Reading a nanobody interface on a RelE/ParE family toxin

The surface our nanobody covers runs across helices, a stretch of strand and the amino terminus of its target, mixing hydrophobic side chains with acidic ones. That target is a type II toxin-antitoxin system RelE/ParE family toxin from Chitinophagaceae.

Here is the target sequence: MIYNVVFSDRSRKELEESWAWYEERQYGLGDRFSEAVINVIEQIETDPDKGLSRNTRFREAIVKTFPFLVIYRVDKQDKVIFIHSIFHSNRNPRGKYKV

And here is the nanobody we start from: QVQLQESGGGSVQAGGSLTLSCAASGYTSSILTMGWFRQAPGKENEGVAAISLLIGRTTYADSVKGRFTISRDNAKDTVYLRMNSLKPEDTAIYYCASLTRRLGGGPRKVYWGQGTQVTVSS

Modelled complex:
């Protein structure tokens, strides 16, 4: 089944900000981070139900090497994987699902 | 899966400007990077400019830095190459290319447009 992957405004901002933070620490580290996120997106596309189901709407997938989660939902009717957040694991988990 | 259509090529005198467009269609949500390559007669294909569609990072060949600008239209799956201060050595066929994510565990794939001619006369 083929899904469209759509990033929320939140997840785009988080991805850009985290990329910049890592790149400022070390040249090329931001690119390694974004590559790790892309690898998770590819895994989600292959098996959308693999991520841990936290509630009726959202699933979580671990970003390897970096302390982040991809928080997403699957709309099987419209064939969309909606990336809600690229969430830093050290942040308050109450913010995971906020719009 | 992805089709690319270039437009905007043509002839211009040295010092002039052109803007190329590349419209993507098909499974465009899989695209990670779009960019431009060029091939002049008797020369190897060379990367010109690229833009990451996730974070907006742009890269340029040294030969075009400061003269060319790549940008995207988020609403239309279209990238542009604005070419200023054109030189005769910029004469080439310009190809749009896209790199997609891995699908079904396969390799990432590059899709190419058919090319558009840019001719810069002295």
């Amino acid at each position: 089944m083929i899904y469209n992957v759509v990033f929320s405004d939140r997840s785009r901002k988080e991805l850009e900000e985290s990329w910049a933070w890592y790149e400022e620490r070390q040249y090329g580290l931001g690119d390694r981070f974004s590559e790790a996120v892309i690898n998770v997106i590819e895994q989600i596309e292959t098996d959308p139900d693999k991520g841990l189901s936290r509630n009726t709407r959202f699933r979580e997938a671990i970003v390897k090497t970096f302390p982040f989660l991809v928080i997403y939902r699957v709309d099987k009717q419209d064939k969309v994987i909606f990336i809600h957040s690229i969430f830093h694991s050290n942040r308050n988990p109450r913010g995971k699902y906020k719009v | 899966q992805v089709q690319l259509q270039e437009s905007g090529g043509g002839s211009v005198q040295a010092g002039g400007s052109l803007t190329l467009s590349c419209a993507a269609s098909g499974y465009t949500s899989s695209i990670l990077t779009m960019g431009w390559f060029r091939q002049a007669p008797g020369k190897e294909n060379e990367g010109v400019a690229a833009i990451s569609l996730l974070i907006g990072r742009t890269t340029y060949a040294d030969s075009v830095k400061g003269r060319f600008t790549i940008s995207r239209d988020n609403a239309k799956d279209t990238v542009y190459l604005r070419m200023n201060s054109l030189k005769p050595e910029d004469t080439a066929i310009y190809y749009c290319a896209s790199l997609t994510r891995r699908l079904g565990g396969g390799p990432r794939k590059v899709y190419w447009g058919q090319g558009t001619q840019v001719t810069v006369s002295s």

Residues are numbered sequentially along each chain, not by an antibody scheme. Every structure and binding call here is predicted, and none is measured. Each variant is built on, and compared with, the best design so far, which we call the reference. Mutations are always in the nanobody.

1. We begin with S29G/R102N. In CDR1, S29 hydrogen bonds to the target's N4. In CDR3, R102 holds the target's E42 through packing, a salt bridge and a backbone hydrogen bond. By the model, this variant is far less likely to bind, and no reliable complex emerges. Glycine has no hydroxyl and asparagine has no charge, so either loss could matter, and we cannot separate them.

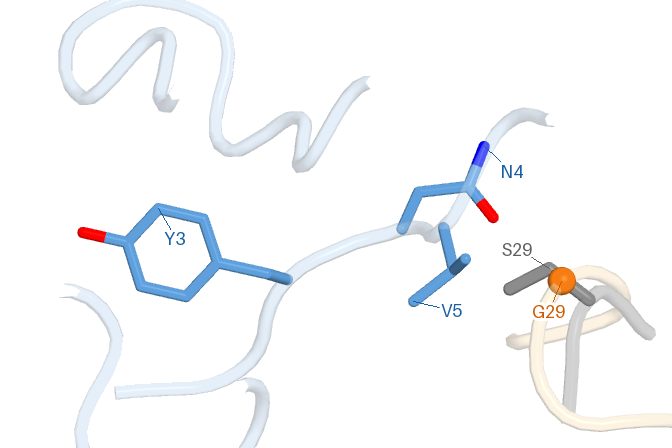
S29G is shown near the target's Y3, N4 and V5, with the old side chain gray, the new one orange and target residues blue. Each close-up shows one of several predicted models, with close polar atoms joined by dashes; only those that persist from model to model count as bonds in the text.

2. Next is G104N/R108H, both in CDR3. G104 only grazes the target's T46, while R108 forms salt bridges with E35 and E42 and a hydrogen bond to N39. Predicted affinity decreases sharply, and the nanobody's placement becomes uncertain. Histidine is shorter than arginine and mostly neutral, so it probably cannot span those acids, though the asparagine may share the blame.

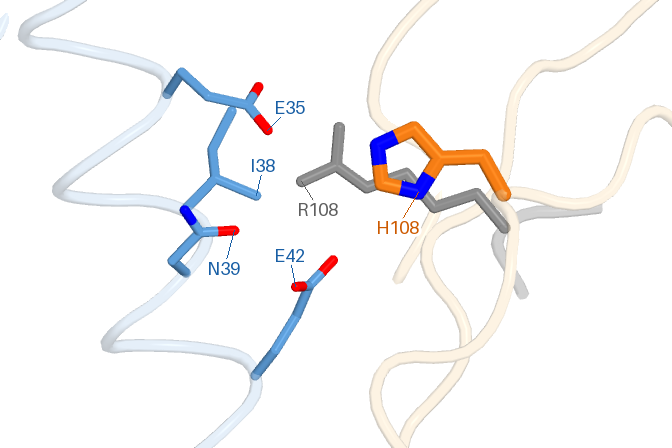
R108H, laid onto the reference pose, is shown with the target's E35, I38, N39 and E42.

3. Now consider S29M/L54V/G104N. S29 has its hydrogen bond to the target's N4, G104 brushes T46, and L54 in CDR2 packs against a hydrophobic patch formed by F7, L15 and I38. The combination is computed to be highly unfavorable, with no dependable pose. Valine may be too short to fill the patch. But G104N is also in the previous variant, and none of these mutations is isolated.

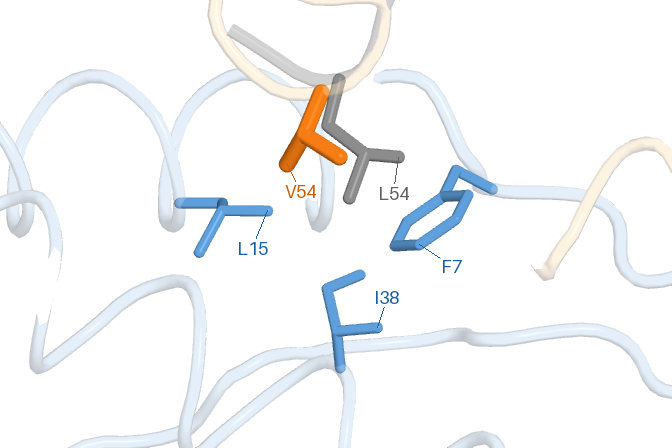
L54V is shown with the target's F7, L15 and I38.

4. S52K/L103G/G104S changes residues that make little contact. S52 in CDR2 has no consistent partner, and L103 and G104 just skim the target's E45 and T46. Predicted binding is improved, and this becomes the reference. K52 forms a salt bridge with the target's D31, while G103 and S104 lightly touch T46 and M1. The new charge pair is a plausible reason, although the CDR3 mutations could also help by reshaping their loop.

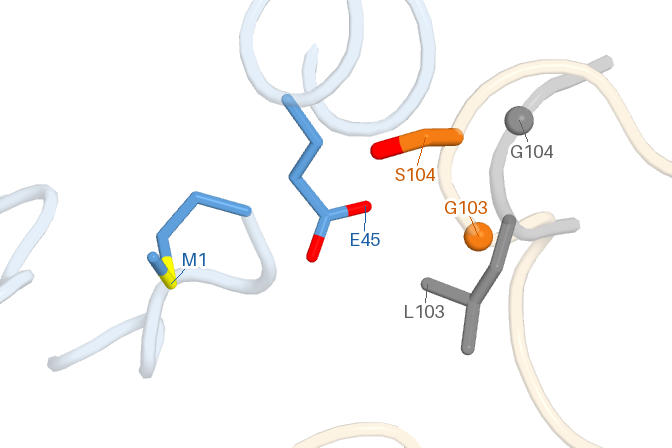
L103G and G104S are shown with the target's M1 and E45.

5. L32I swaps one isomer for another in CDR1, where the leucine rests on the target's I38. The modelled interaction gets stronger, so we carry I32 forward. It still packs on I38, and the differences appear elsewhere. The nanobody's S30 now packs on the target's I2, L54 makes a backbone hydrogen bond to R12, and R101 gives up packing on V5 while gaining a hydrogen bond to the backbone of Y3. Branching closer to the backbone may subtly reseat the surrounding loops.

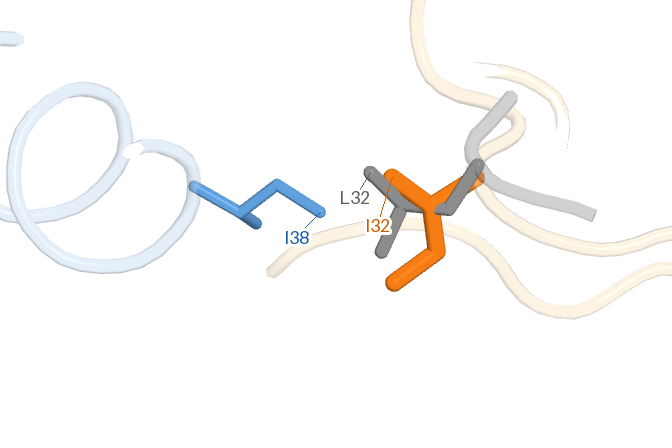
L32I is shown beside the target's I38.

6. With R101K we keep a positive charge in CDR3 but change its shape. R101 packs on the target's I41, E42 and E45, forms a salt bridge with E45 and hydrogen bonds to the backbone of Y3. Predicted binding is greatly reduced, and the model finds no convincing arrangement. Charge alone seems insufficient. Arginine's flat guanidinium group can donate hydrogen bonds in several directions at once, a geometry that lysine's amine cannot reproduce.

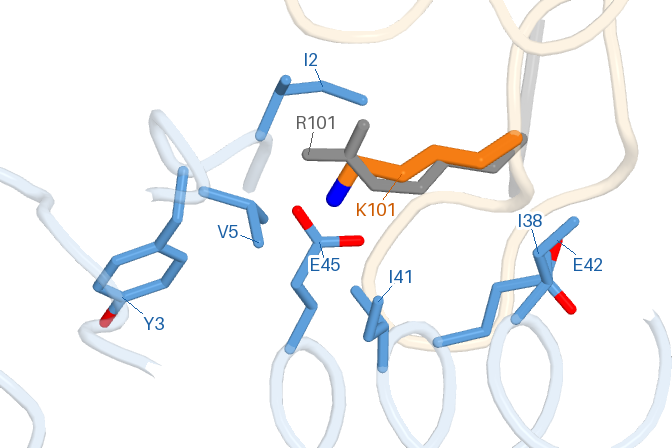
R101K, placed on the reference pose, is shown among target residues including Y3, I41, E42 and E45.

7. I32S puts a small polar residue where the nanobody's isoleucine meets the target's I38. The variant is much less likely to bind, by the model, and has no trustworthy pose. Leucine and isoleucine both offer a hydrophobic surface here, whereas serine probably leaves a gap and puts a hydroxyl against hydrocarbon.

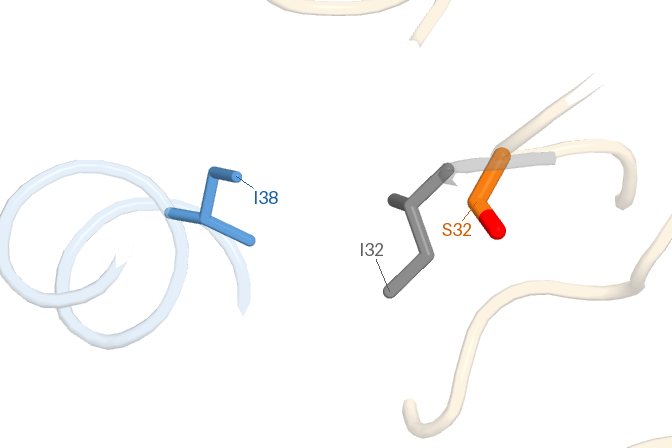
I32S is shown next to the target's I38.

8. We turn to I55T/G105S. I55 in CDR2 lies against the target's L15 and W19, and G105 in CDR3 has only a glancing contact with T46. Predicted affinity decreases markedly. T55 keeps W19 but loses L15, and S105 finds no lasting partner. The contacts gained with L32I also disappear, and R101 returns to the target's V5. Threonine may be too small and polar for this spot, though a serine restricting CDR3 could contribute.

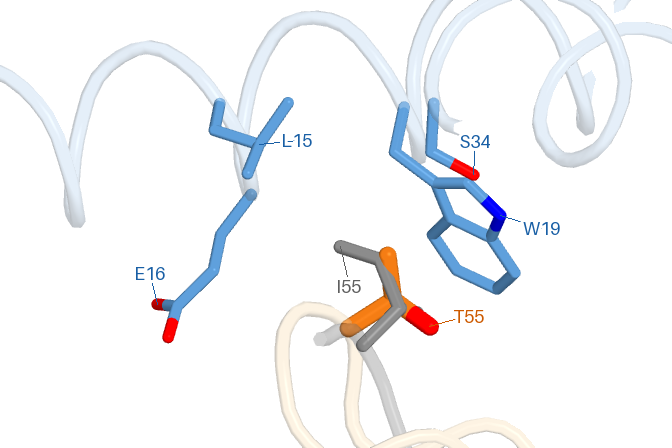
I55T is shown with the target's L15, E16, W19 and S34.

9. In Y27Q/G103Y, CDR1 loses a tyrosine and CDR3 gains one. In the reference, the nanobody's Y27 has no stable contact, and G103 only grazes the target's I2. The pair is computed to be favorable and gives us a new reference. Q27 packs on the target's I2, and Y103 packs on I2 and E45, while R101 lets go of I41. Better coverage of the hydrophobic I2 is a likely explanation, but we cannot assign it to either mutation alone.

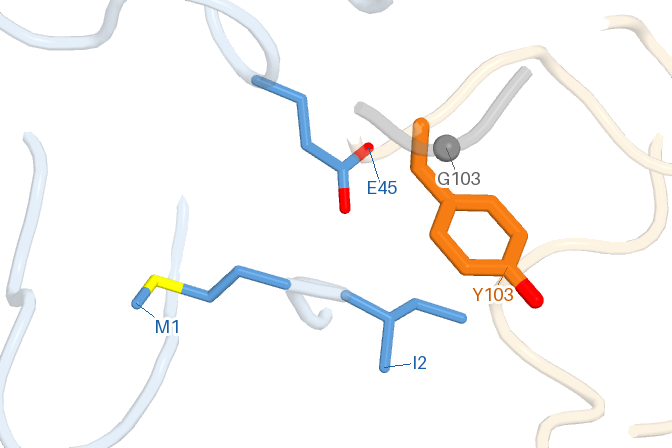
G103Y is shown with the target's M1, I2 and E45.

10. R57Q removes a charge from CDR2. R57 packs on the target's W19, Y27 and D31, and forms salt bridges with E23 and D31. The modelled interaction gets much weaker. Q57 still packs on W19 and hydrogen bonds to D31, but the salt bridges and the packing on the target's Y27 are gone. Elsewhere, the nanobody's S29, L54 and R101 pick up contacts, while Y103 loses the target's E45. Those gains apparently cannot replace a long cation set between acids and aromatic rings.

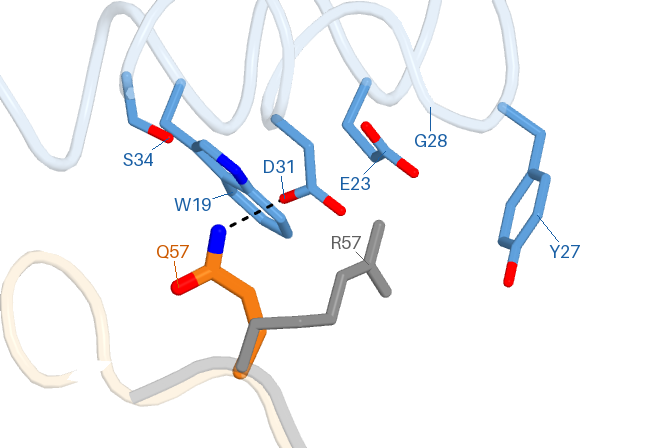
R57Q is shown with target residues including W19, E23, Y27 and D31.

11. I32F/I55E alters two of the nanobody's isoleucines. I32 contacts the target's I38, and I55 now lies against L15, E16 and W19. Predicted binding is severely reduced, with no well-defined complex. Phenylalanine may be too bulky at position 32, and glutamate at 55 would bring negative charge against hydrophobic side chains and the acidic E16. Either could be enough.

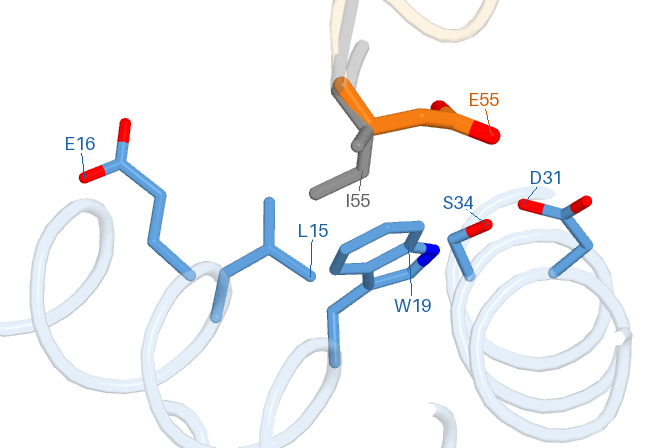
I55E, overlaid on the reference pose, is shown with target residues including L15, E16 and W19.

12. R102P acts on the CDR3 arginine that engages the target's E42 through both side chain and backbone. This mutation is computed to be strongly unfavorable, and the model cannot settle on a pose. Proline has no charge and no backbone NH to donate, and it restricts the loop's shape. Both this proline and the earlier asparagine remove the cation facing E42, which suggests that it matters, although here the backbone change may count as much.

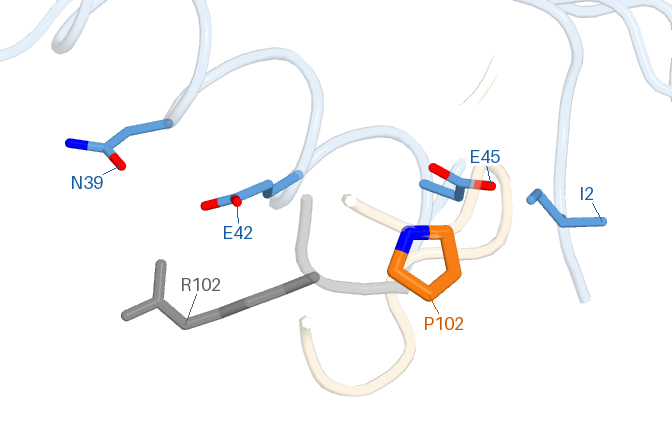
R102P, set onto the reference pose, is shown with the target's I2, N39, E42 and E45.

13. L54F offers a larger hydrophobic side chain in CDR2. The leucine packs on the target's F7, L15 and I38, and makes a backbone hydrogen bond to R12. Predicted affinity decreases substantially. F54 keeps F7 and I38 and reaches I41, but loses L15 and the bond to R12. Meanwhile, R57 gains a hydrogen bond to the target's Y27, and Y103 loses E45. The rigid ring seems to sit differently in the patch, so shape probably matters as well as hydrophobicity.

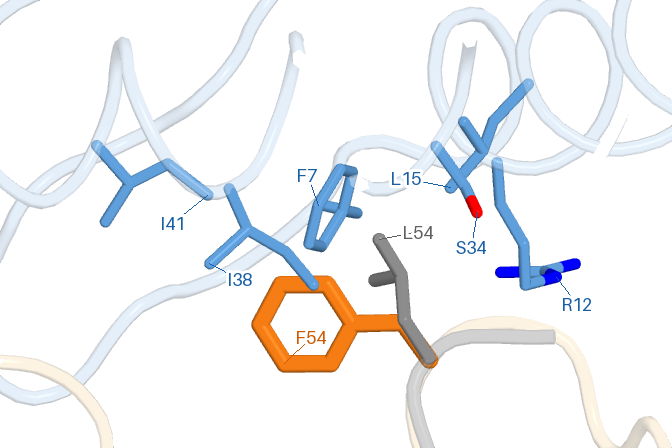
L54F is shown with target residues including F7, R12, L15, I38 and I41.

14. Next comes L54R/Y103N. L54 occupies the same hydrophobic patch, and Y103 covers the target's I2 and E45. By the model, the nanobody is far less likely to bind, and its position is unresolved. Arginine would push a charge into nonpolar surroundings near the target's own R12, while asparagine gives up the ring against I2. An earlier reference manages with glycine at 103, so suspicion falls more on position 54.

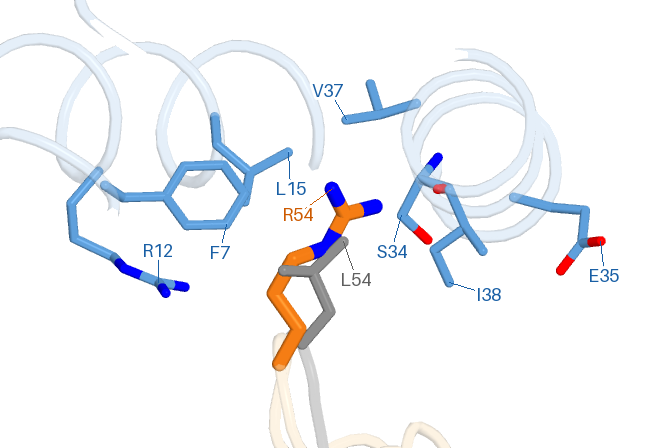
L54R, superimposed on the reference pose, is shown with target residues including F7, R12, L15 and I38.

15. R57E/S104V reverses a charge and removes a hydroxyl. R57 pairs with the target's E23 and D31 and packs on W19 and Y27, while S104 now hydrogen bonds to the backbone of M1. The modelled interaction gets far weaker, and no credible pose remains. Glutamate would likely repel the acids that arginine attracts, which fits the result for R57Q. The valine's share is unknown.

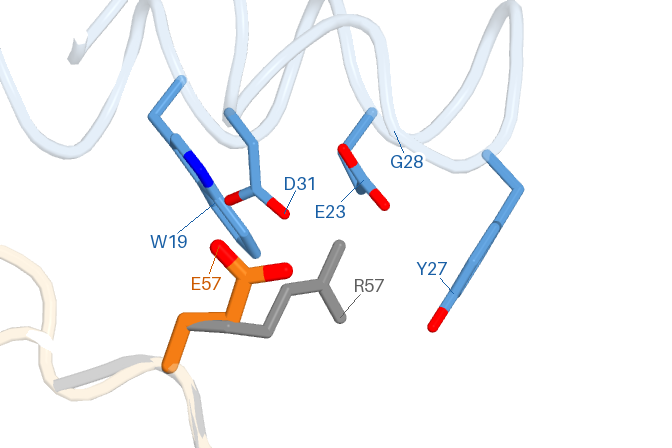
R57E, laid over the reference pose, is shown with target residues including W19, E23, Y27 and D31.

16. Now take S29M/L99K. In this reference, S29 only brushes the target's I2, Y3 and N4, and L99 in CDR3 has no persistent contact. Predicted affinity increases, and the variant becomes the reference. M29 packs on the target's I2 and N4, while Q27 leaves I2. Methionine's flexible, nonpolar chain may cover that edge better. K99 makes no steady contact either, so contacts do not explain any part it plays. The result also hints that S29M is not the problem in variant 3, although the background differs.

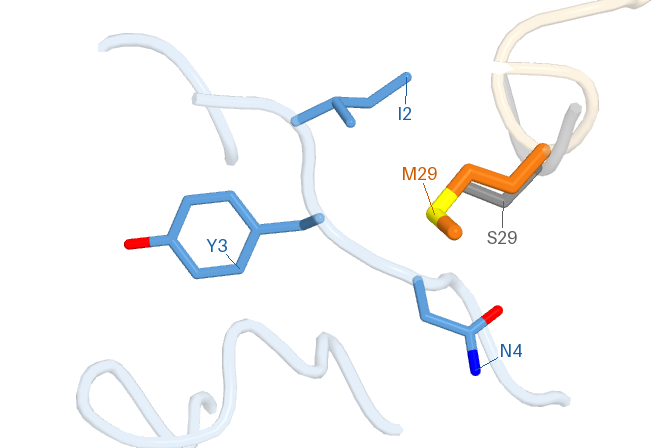
S29M is shown with the target's I2, Y3 and N4.

17. Here we see L54R on its own, replacing the leucine that packs on the target's F7, L15 and I38 and hydrogen bonds through its backbone to R12. Predicted binding is drastically reduced, and the model offers no reliable complex. The arginine is therefore enough without Y103N, probably because the patch gives its charge no partner.

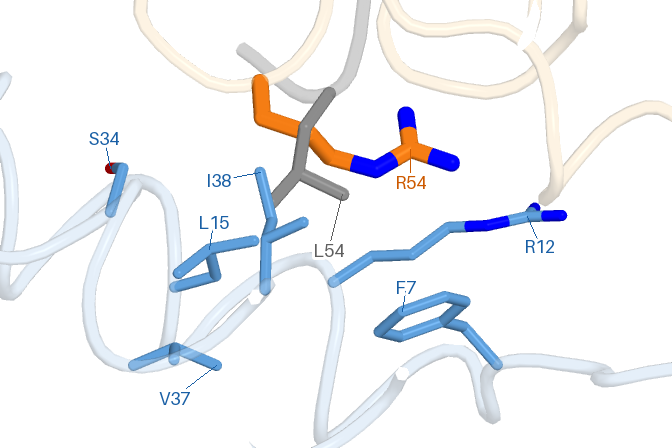
L54R is shown with target residues including F7, R12, L15 and I38.

The best design overall is variant 16, which carries Y27Q/S29M/L32I/S52K/L99K/L103Y/G104S relative to the start. By the model, it is far more likely to bind than the starting nanobody, and its interface is predicted with confidence.

Its sequence is: QVQLQESGGGSVQAGGSLTLSCAASGQTMSIITMGWFRQAPGKENEGVAAIKLLIGRTTYADSVKGRFTISRDNAKDTVYLRMNSLKPEDTAIYYCASKTRRYSGGPRKVYWGQGTQVTVSS

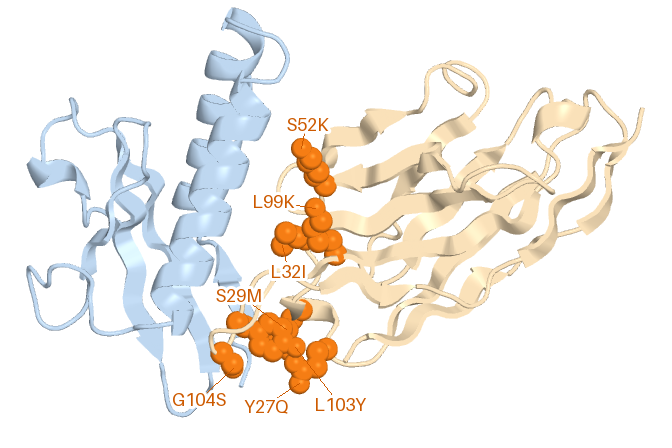
The final complex is shown with the target pale blue, the nanobody pale orange and the side chains that differ from the start as orange spheres.

So what does this target want from a binder? First, the predictions favor well-fitted aliphatic side chains on its hydrophobic face. That means leucine at nanobody position 54 against F7, L15 and I38, isoleucine at 55 against L15 and W19, and isoleucine at 32 against I38.

Second, they favor arginines facing the target's acids: R57 at E23 and D31, R101 at E45, R102 at E42, and R108 at E35 and E42. Single mutations support the first three, while the case for R108 and I55 rests on contacts and combined mutations.

Third, the target's amino terminus leaves room for change. The favored design covers I2 with M29 and Y103 and hydrogen bonds to the backbone of M1 through S104, though each arrives alongside other mutations. K52 is retained too, but its salt bridge to the target's D31 is not among the final contacts.

The predictions argue against charge or an aromatic ring at nanobody position 54, a small polar residue at 32, loss of the positive charge at 57, proline at 102, and even lysine at 101. They favor keeping the hydrophobic core and its flanking arginines, and looking for gains in subtle changes of shape and at lightly engaged positions around the rim.